Mutating a Nanobody Against a Tail Fiber Protein

The target is a tail fiber protein, or possibly one domain of it: MAYTLGSYSLLSNAAATGSAVSWPGGRGVFSVYAGTFSGATVKLQWSPDDGTTWLDVDNTGDTFVTLTAAGSGLFELPACSIRAFISGGPPSGIYAVAKSVKA

The starting binder is a nanobody (VHH) of 119 residues: QVQLQESGGGLVQAGGSLRLSCAASGSTSNIVRMGWYRQAPGKLRELVAAINNRGSTSYADSVKGRFTISRDNAKNTVYLQMNSLKAEDTAVYYCNALVLRDDDYYEYWGQGTQVTVSS

Predicted complex (target, then binder):
Amino acid sequence: MAYTLGSYSLLSNAAATGSAVSWPGGRGVFSVYAGTFSGATVKLQWSPDDGTTWLDVDNTGDTFVTLTAAGSGLFELPACSIRAFISGGPPSGIYAVAKSVKA
Amino acid sequence: QVQLQESGGGLVQAGGSLRLSCAASGSTSNIVRMGWYRQAPGKLRELVAAINNRGSTSYADSVKGRFTISRDNAKNTVYLQMNSLKAEDTAVYYCNALVLRDDDYYEYWGQGTQVTVSS
């Protein structure tokens, strides 16, 4: 996976759940910005234990981190592993990123 | 830069209604999401409702069916219609805007407006 400062690629031309990516902590934007969903759901998950256990992100009232179409949502997480989890579909060509929010 | 100004807060009896407004000014062309957060004394700030630039909305479970977020794209203004108000809705309500500029995300906050629900 490509890595730039403050930007963390989660899916690149994907049809299935992505690999774990290290998140440094803080407030971020989860964005799915390309691809065909074909009925799939793409959601942000996090792991407190380096990828053994995966939990949904609990953004109270913010469903944008669980997406059925291109979109973005805010999250705040400690330093942890994150991934984009895909269910349903199958989708094709999905691109997703987590970006740190700058003040 | 984006500046946010909330209005419409106040004192209301339980079961009543209020409508909050948030007007965005400044460099508003790149706003991708606006929303409302609230914070009661001794509690963490929580998301209440959000609307993105495609019109998709989200709501906290505690307000679903009672609150409605909407946007007037021409005025860069979002509204929160708050119905069937309860004592637990008492909080300072903050407007929030997410801006995508030069491939970076920036977040802007209003100063807040007090909503007080009396029984």
């Amino acid at each position: 996976m490509a890595y730039t400062l403050g930007s963390y690629s989660l899916l690149s031309n994907a049809a299935a759940t992505g690999s774990a990516v290290s998140w440094p902590g803080g407030r971020g934007v989860f964005s799915v910005y390309a691809g065909t969903f074909s009925g799939a759901t793409v959601k942000l998950q996090w792991s407190p234990d380096d990828g053994t256990t995966w939990l949904d992100v609990d953004n109270t009232g913010d469903t944008f981190v669980t997406l059925t179409a291109a979109g973005s949502g805010l999250f705040e997480l400690p330093a942890c592993s994150i991934r984009a989890f895909i269910s349903g579909g199958p989708p094709s060509g999905i691109y997703a990123v987590a970006k740190s929010v700058k003040a | 830069q984006v500046q946010l100004q909330e209005s419409g807060g106040g004192l209301v009896q339980a079961g009543g209604s209020l409508r909050l407004s948030c007007a965005a000014s400044g460099s508003t062309s790149n706003i991708v999401r606006m929303g409302w957060y609230r914070q009661a004394p001794g509690k963490l700030r929580e998301l209440v409702a959000a609307i993105n630039n495609r019109g998709s909305t989200s709501y906290a479970d505690s307000v679903k069916g009672r609150f409605t977020i909407s946007r007037d794209n021409a005025k860069n203004t979002v509204y929160l219609q708050m119905n069937s108000l309860k004592a637990e809705d008492t909080a300072v309500y903050y407007c929030n805007a997410l801006v995508l500029r030069d491939d970076d995300y920036y977040e802007y906050w209003g100063q807040g407006t007090q909503v007080t629900v009396s029984s």

Residues are numbered sequentially along each chain, not by an antibody scheme. Every structure and binding effect described here is computed rather than measured.

The site combines target strands, bearing R27, V29, S72, L74 and K99, with loops that include T60 to F64 and the tail from V101 to A103. In the starting design, the binder's CDR3 loop lies against the nonpolar V29 and L74 and pairs acidic side chains with the basic R27, K99 and K102. CDR1 and CDR2 gather around target D62 and F64, with framework residues alongside.

1. S56D changes a CDR2 serine that rests against target F64. In the prediction, S56D appears to improve binding to the target, and this design becomes the current lead. The aspartate still rests on F64, while binder D103 loses its salt bridge to target K99. These contacts do not explain the gain.

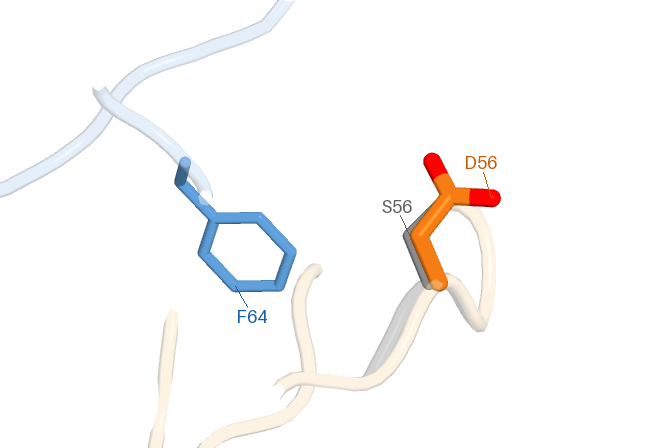
S56D beside target F64, with the old side chain in gray, the new one in orange and target residues in blue. Only one of the repeated predictions is pictured each time, with dashes for its possible hydrogen bonds; the text counts only contacts that most of the models share.

2. E107W replaces a CDR3 glutamate that lies against target R27 and forms a salt bridge with it. All told, the E107W variant is predicted to bind far more weakly than the current lead. No reliable bound arrangement emerges. Tryptophan is bulky and uncharged, so it probably forfeits the attraction to R27 and may also crowd the site.

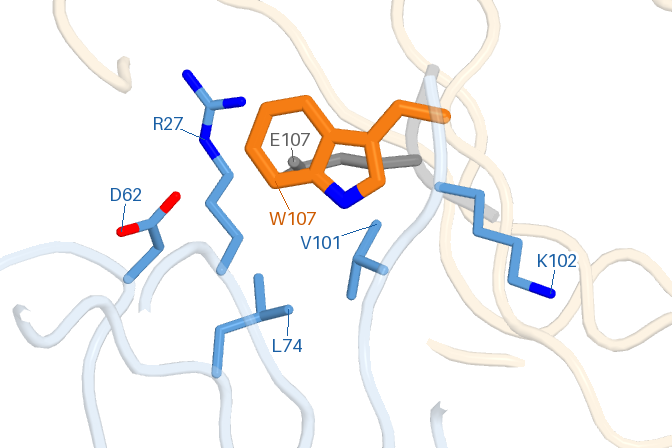
E107W with target R27, D62, L74, V101 and K102.

3. Y105E alters a CDR3 tyrosine that contacts target V29 and K99, hydrogen-bonds to S72 and pairs its backbone with that of K102. The mutation greatly weakens predicted binding and is not kept. The binder cannot be placed with confidence, plausibly because a charged carboxylate is a poor substitute for a ring lying on valine and the hydrocarbon stem of lysine.

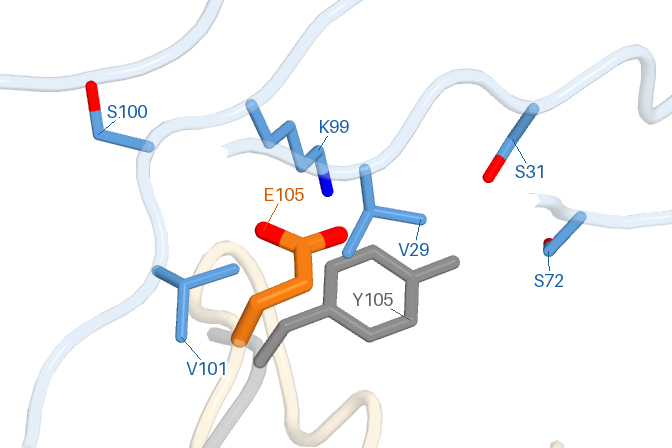
Y105E with target V29, S31, S72 and K99 to V101.

4. Y106I changes the neighboring tyrosine, which leans on target K102. Computed affinity after Y106I is reduced, and the current lead stands. Isoleucine only grazes target K102 and A103, although binder E107 gains a contact with target V101. A short, branched side chain seems to cover the lysine less well than a flat ring.

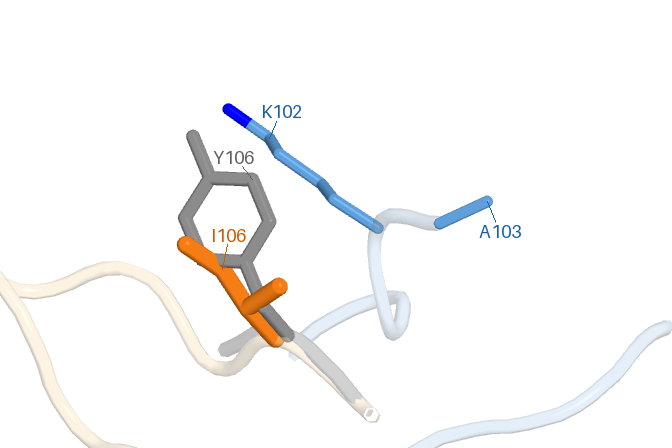
Y106I beside target K102 and A103.

5. R54P replaces a CDR2 arginine that just brushes target A69 and A70. As modelled, R54P appears to impair binding, so the arginine stays. Proline makes no lasting contact with the target. Its ring may constrain the loop unfavorably, but the original contact is too light to explain the result clearly.

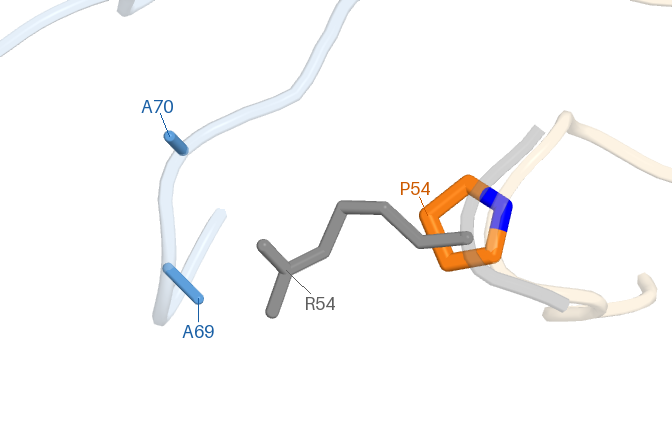
R54P near target A69 and A70.

6. E107P returns to the glutamate that pairs with target R27. Overall, this variant is expected to bind far more weakly, and it is dropped. The nanobody docks differently, with P107 against target T68. Proline may distort CDR3, but it also shares with tryptophan the lack of a negative charge, which suggests that the salt bridge helps hold the original arrangement.

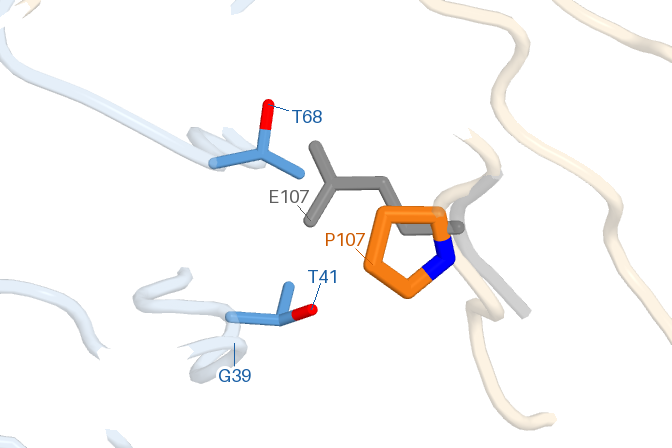
E107P with target G39, T41 and T68, the old binder superimposed on the new pose.

7. Y105I puts isoleucine in place of the tyrosine that covers target V29 and K99 and bonds to S72 and K102. Y105I sharply weakens modelled binding, leaving the current lead in place. No dependable complex is found. Since isoleucine is nonpolar, hydrophobic character alone seems insufficient here.

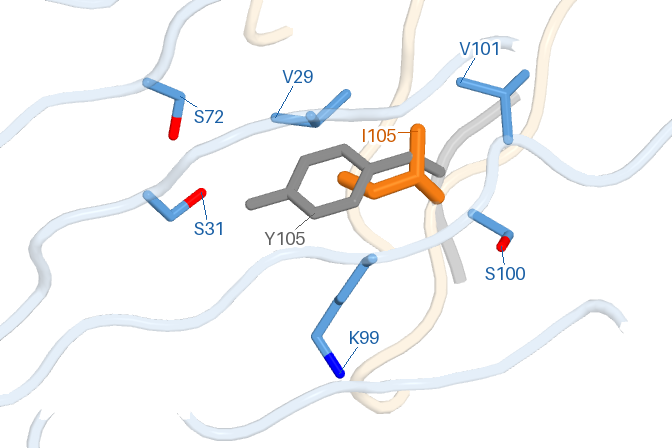
Y105I among target V29, S31, S72 and K99 to V101.

8. Y106D exchanges the tyrosine lying along target K102 for aspartate. Predicted affinity after Y106D is lower, and the mutation is discarded. Aspartate makes only glancing contact with K102 and forms no salt bridge. An opposite charge on so short a side chain apparently cannot make up for the lost packing.

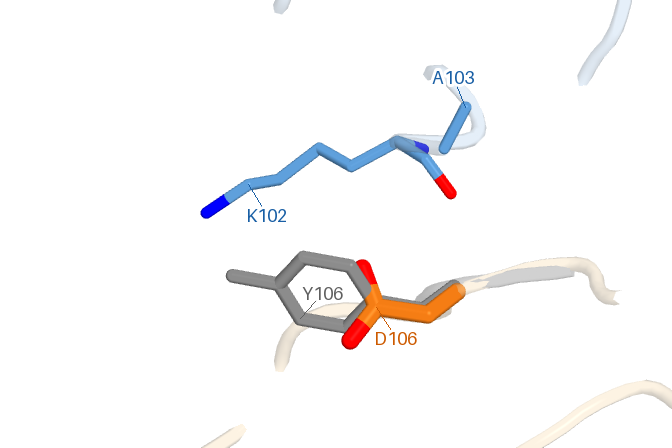
Y106D beside target K102 and A103.

9. Y106N replaces the same partner of target K102 with a neutral amide. It appears to impair computed binding and is not carried forward. Asparagine, like aspartate, scarcely reaches the lysine. Their shared outcome points to loss of the ring, more than to charge, as the likely cause.

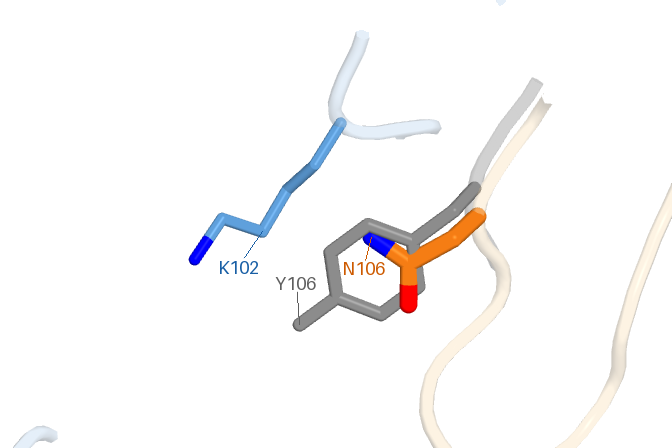
Y106N next to target K102.

10. Y105F removes the hydroxyl from the tyrosine that sits on target V29 and K99 and hydrogen-bonds to S72. All told, the variant is predicted to bind about as well as the current lead, which is retained. Phenylalanine contacts target V29, S31, S72 and K99 and keeps the backbone bond to K102, while binder A50 gains contact with target F64. The ring thus seems to matter much more than the hydrogen bond to S72.

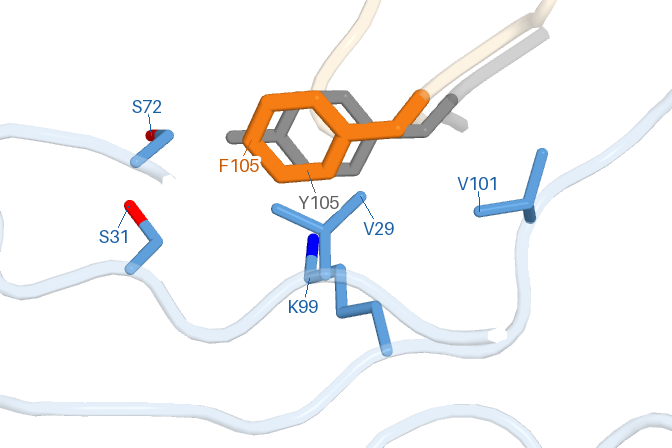
Y105F with target V29, S31, S72, K99 and V101.

11. R54E reverses the charge of the arginine that skims target A69 and A70. R54E weakens predicted binding and is set aside. Glutamate finds no stable partner on the target, though binder Y105 picks up a contact with target V101. Both proline and glutamate give up arginine's reach and positive charge, and either property may matter, but the contacts leave the reason open.

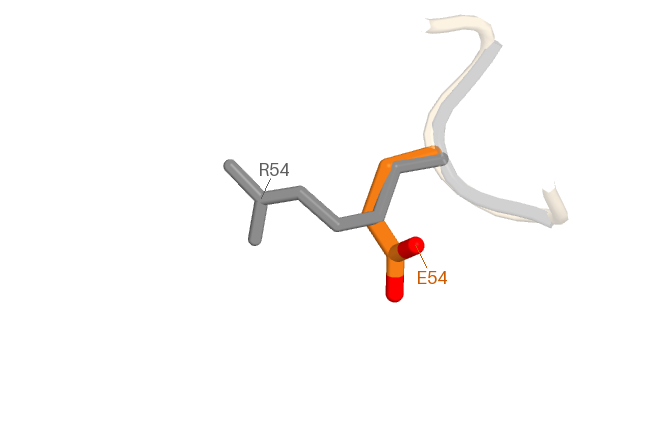
R54E with the old binder superimposed on the new pose and no target residue near enough to draw.

12. Y105L substitutes leucine for the tyrosine ring on target V29 and K99. Modelled affinity after Y105L is greatly reduced, so tyrosine remains. The nanobody's position on the target becomes uncertain. Leucine branches farther from the backbone than isoleucine yet fares similarly, suggesting that both lack the flat surface this patch favors.

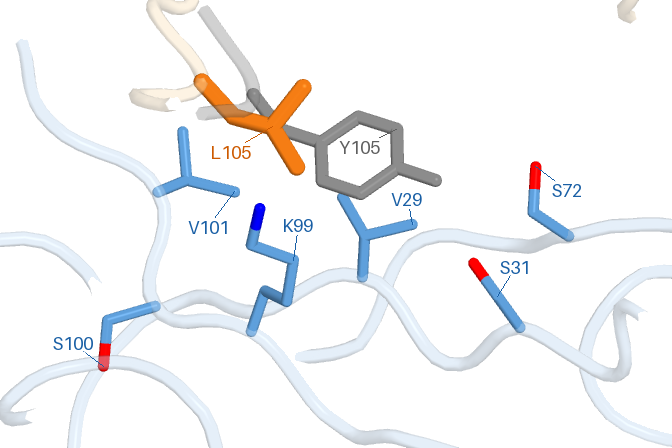
Y105L with target V29, S31, S72 and K99 to V101.

13. Y105M offers the same V29 and K99 patch of the target a flexible, unbranched side chain in place of tyrosine. In the prediction, Y105M appears to impair binding severely, and the current lead holds. There is no trustworthy docked structure. Length and flexibility do not seem to substitute for an aromatic ring.

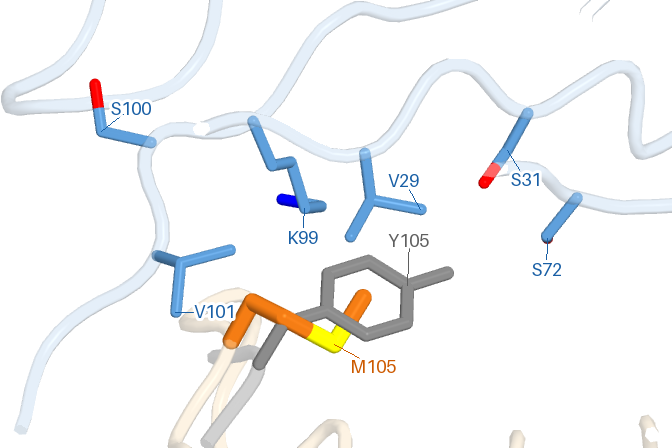
Y105M among target V29, S31, S72 and K99 to V101.

14. D56G removes the side chain introduced in design 1, which touches target F64. Overall, the D56G variant is expected to bind far more weakly, and aspartate is kept. No convincing complex results. Serine and aspartate both give F64 something to rest against, whereas glycine lacks a side chain and may also loosen CDR2.

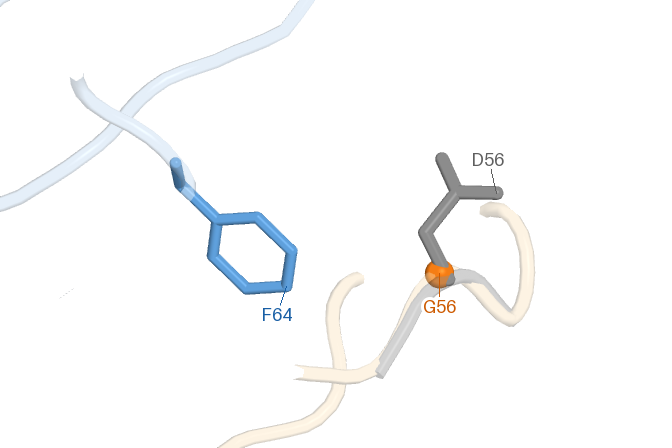
D56G beside target F64, with the variant superimposed on the earlier design's pose.

15. Y106Q puts glutamine where tyrosine meets target K102. Y106Q greatly weakens computed binding and is not adopted. The bound position cannot be assigned reliably. Loss of the ring fits all the substitutions at this position, but the contacts do not show why glutamine costs more than the others.

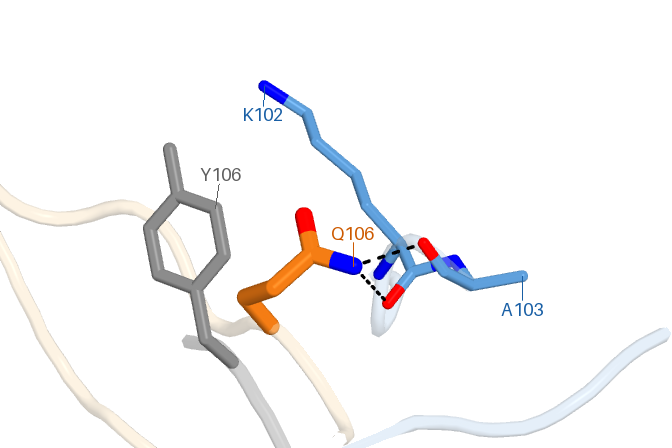
Y106Q beside target K102 and A103.

16. R33Q changes a CDR1 arginine that, in the current lead, forms a salt bridge with target D62 and touches L74. Predicted affinity after R33Q is improved, and this design, carrying both S56D and R33Q, becomes the current lead. Glutamine hydrogen-bonds to target T63 and nestles against T63 and F64. Binder L47 and A50 also gain contact with T63, and binder Y106 with target A103. The shorter side chain probably lets the target loop settle more snugly against the nanobody, outweighing the lost salt bridge.

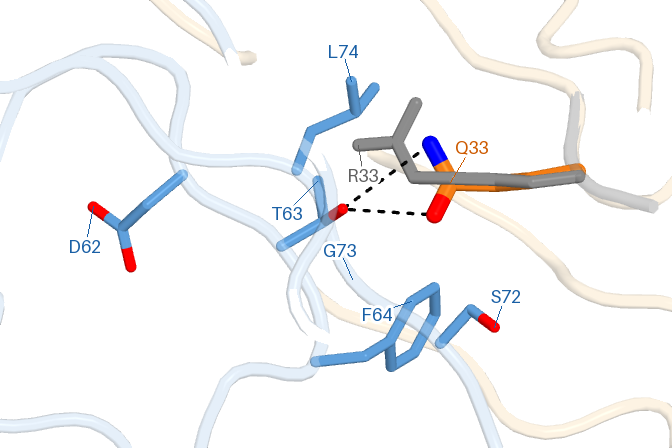
R33Q with target D62 to F64 and S72 to L74.

17. Y105M is now made in the lead containing Q33, where the tyrosine still contacts target V29 and K99 and bonds to S72 and K102. As modelled, it appears to impair binding greatly and is discarded. Once more the binder has no well-defined placement. The new contacts around target T63 apparently do not relieve the need for a ring at binder position 105.

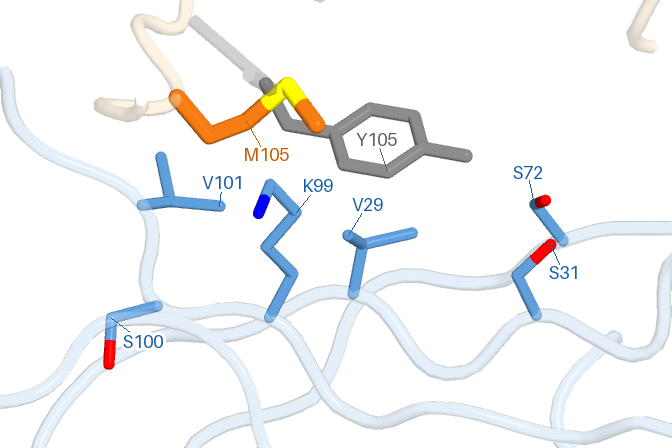
Y105M in the Q33 background, with target V29, S31, S72 and K99 to V101.

18. Q33G strips away the glutamine side chain that bonds to target T63 and lies against T63 and F64. All told, the Q33G variant is predicted to bind more weakly, so glutamine stays. Glycine has no persistent contact with the target, and binder Y106 loses its contact with target A103. The benefit of R33Q therefore seems to depend on glutamine's own interactions, and not simply on removing arginine.

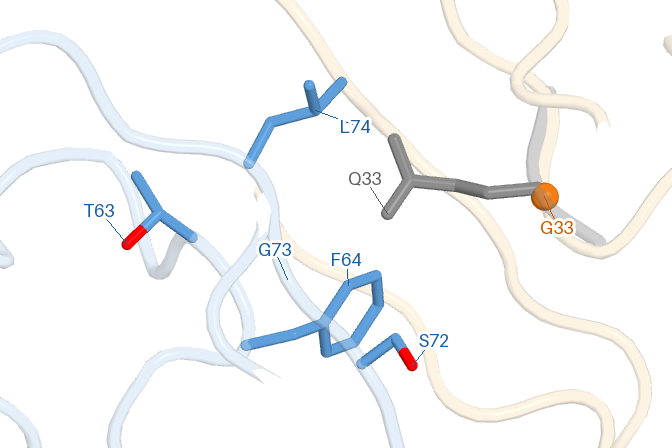
Q33G with target T63, F64 and S72 to L74.

The best design overall is design 16, which carries R33Q and S56D: QVQLQESGGGLVQAGGSLRLSCAASGSTSNIVQMGWYRQAPGKLRELVAAINNRGDTSYADSVKGRFTISRDNAKNTVYLQMNSLKAEDTAVYYCNALVLRDDDYYEYWGQGTQVTVSS

It is predicted to bind far better than the starting nanobody, with moderate confidence in the modelled interface.

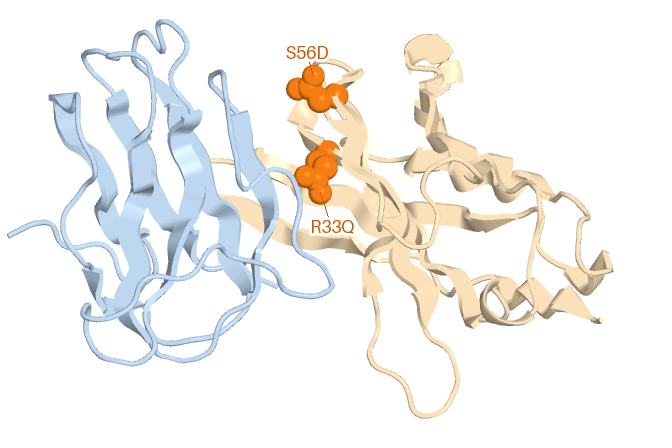
The final complex, with the target in pale blue, the binder in pale orange and the side chains that differ from the start as orange spheres.

Against this target, the predictions favor a CDR3 with two aromatic residues followed by an acidic one. Binder position 105 needs a ring over target V29 and K99, with tyrosine and phenylalanine serving about equally. Position 106 does best with tyrosine along target K102, and position 107 with glutamate paired to target R27. Binder Y37, L98, D103 and D104 also contact the target, but no mutation tests them.

At the target's T63 and F64 loop, the predictions favor glutamine at binder position 33, where it both packs and hydrogen-bonds, over arginine or glycine. Aspartate is preferred at 56, although it has no steady target contact in the final complex and its advantage remains unexplained. Arginine is preferred at 54, and in the final complex it hydrogen-bonds to the backbone of target A70. The changes to avoid, on these predictions, are nonaromatic residues at 105 or 106, tryptophan or proline in place of the charge at 107, proline or glutamate at 54, and glycine at 33 or 56.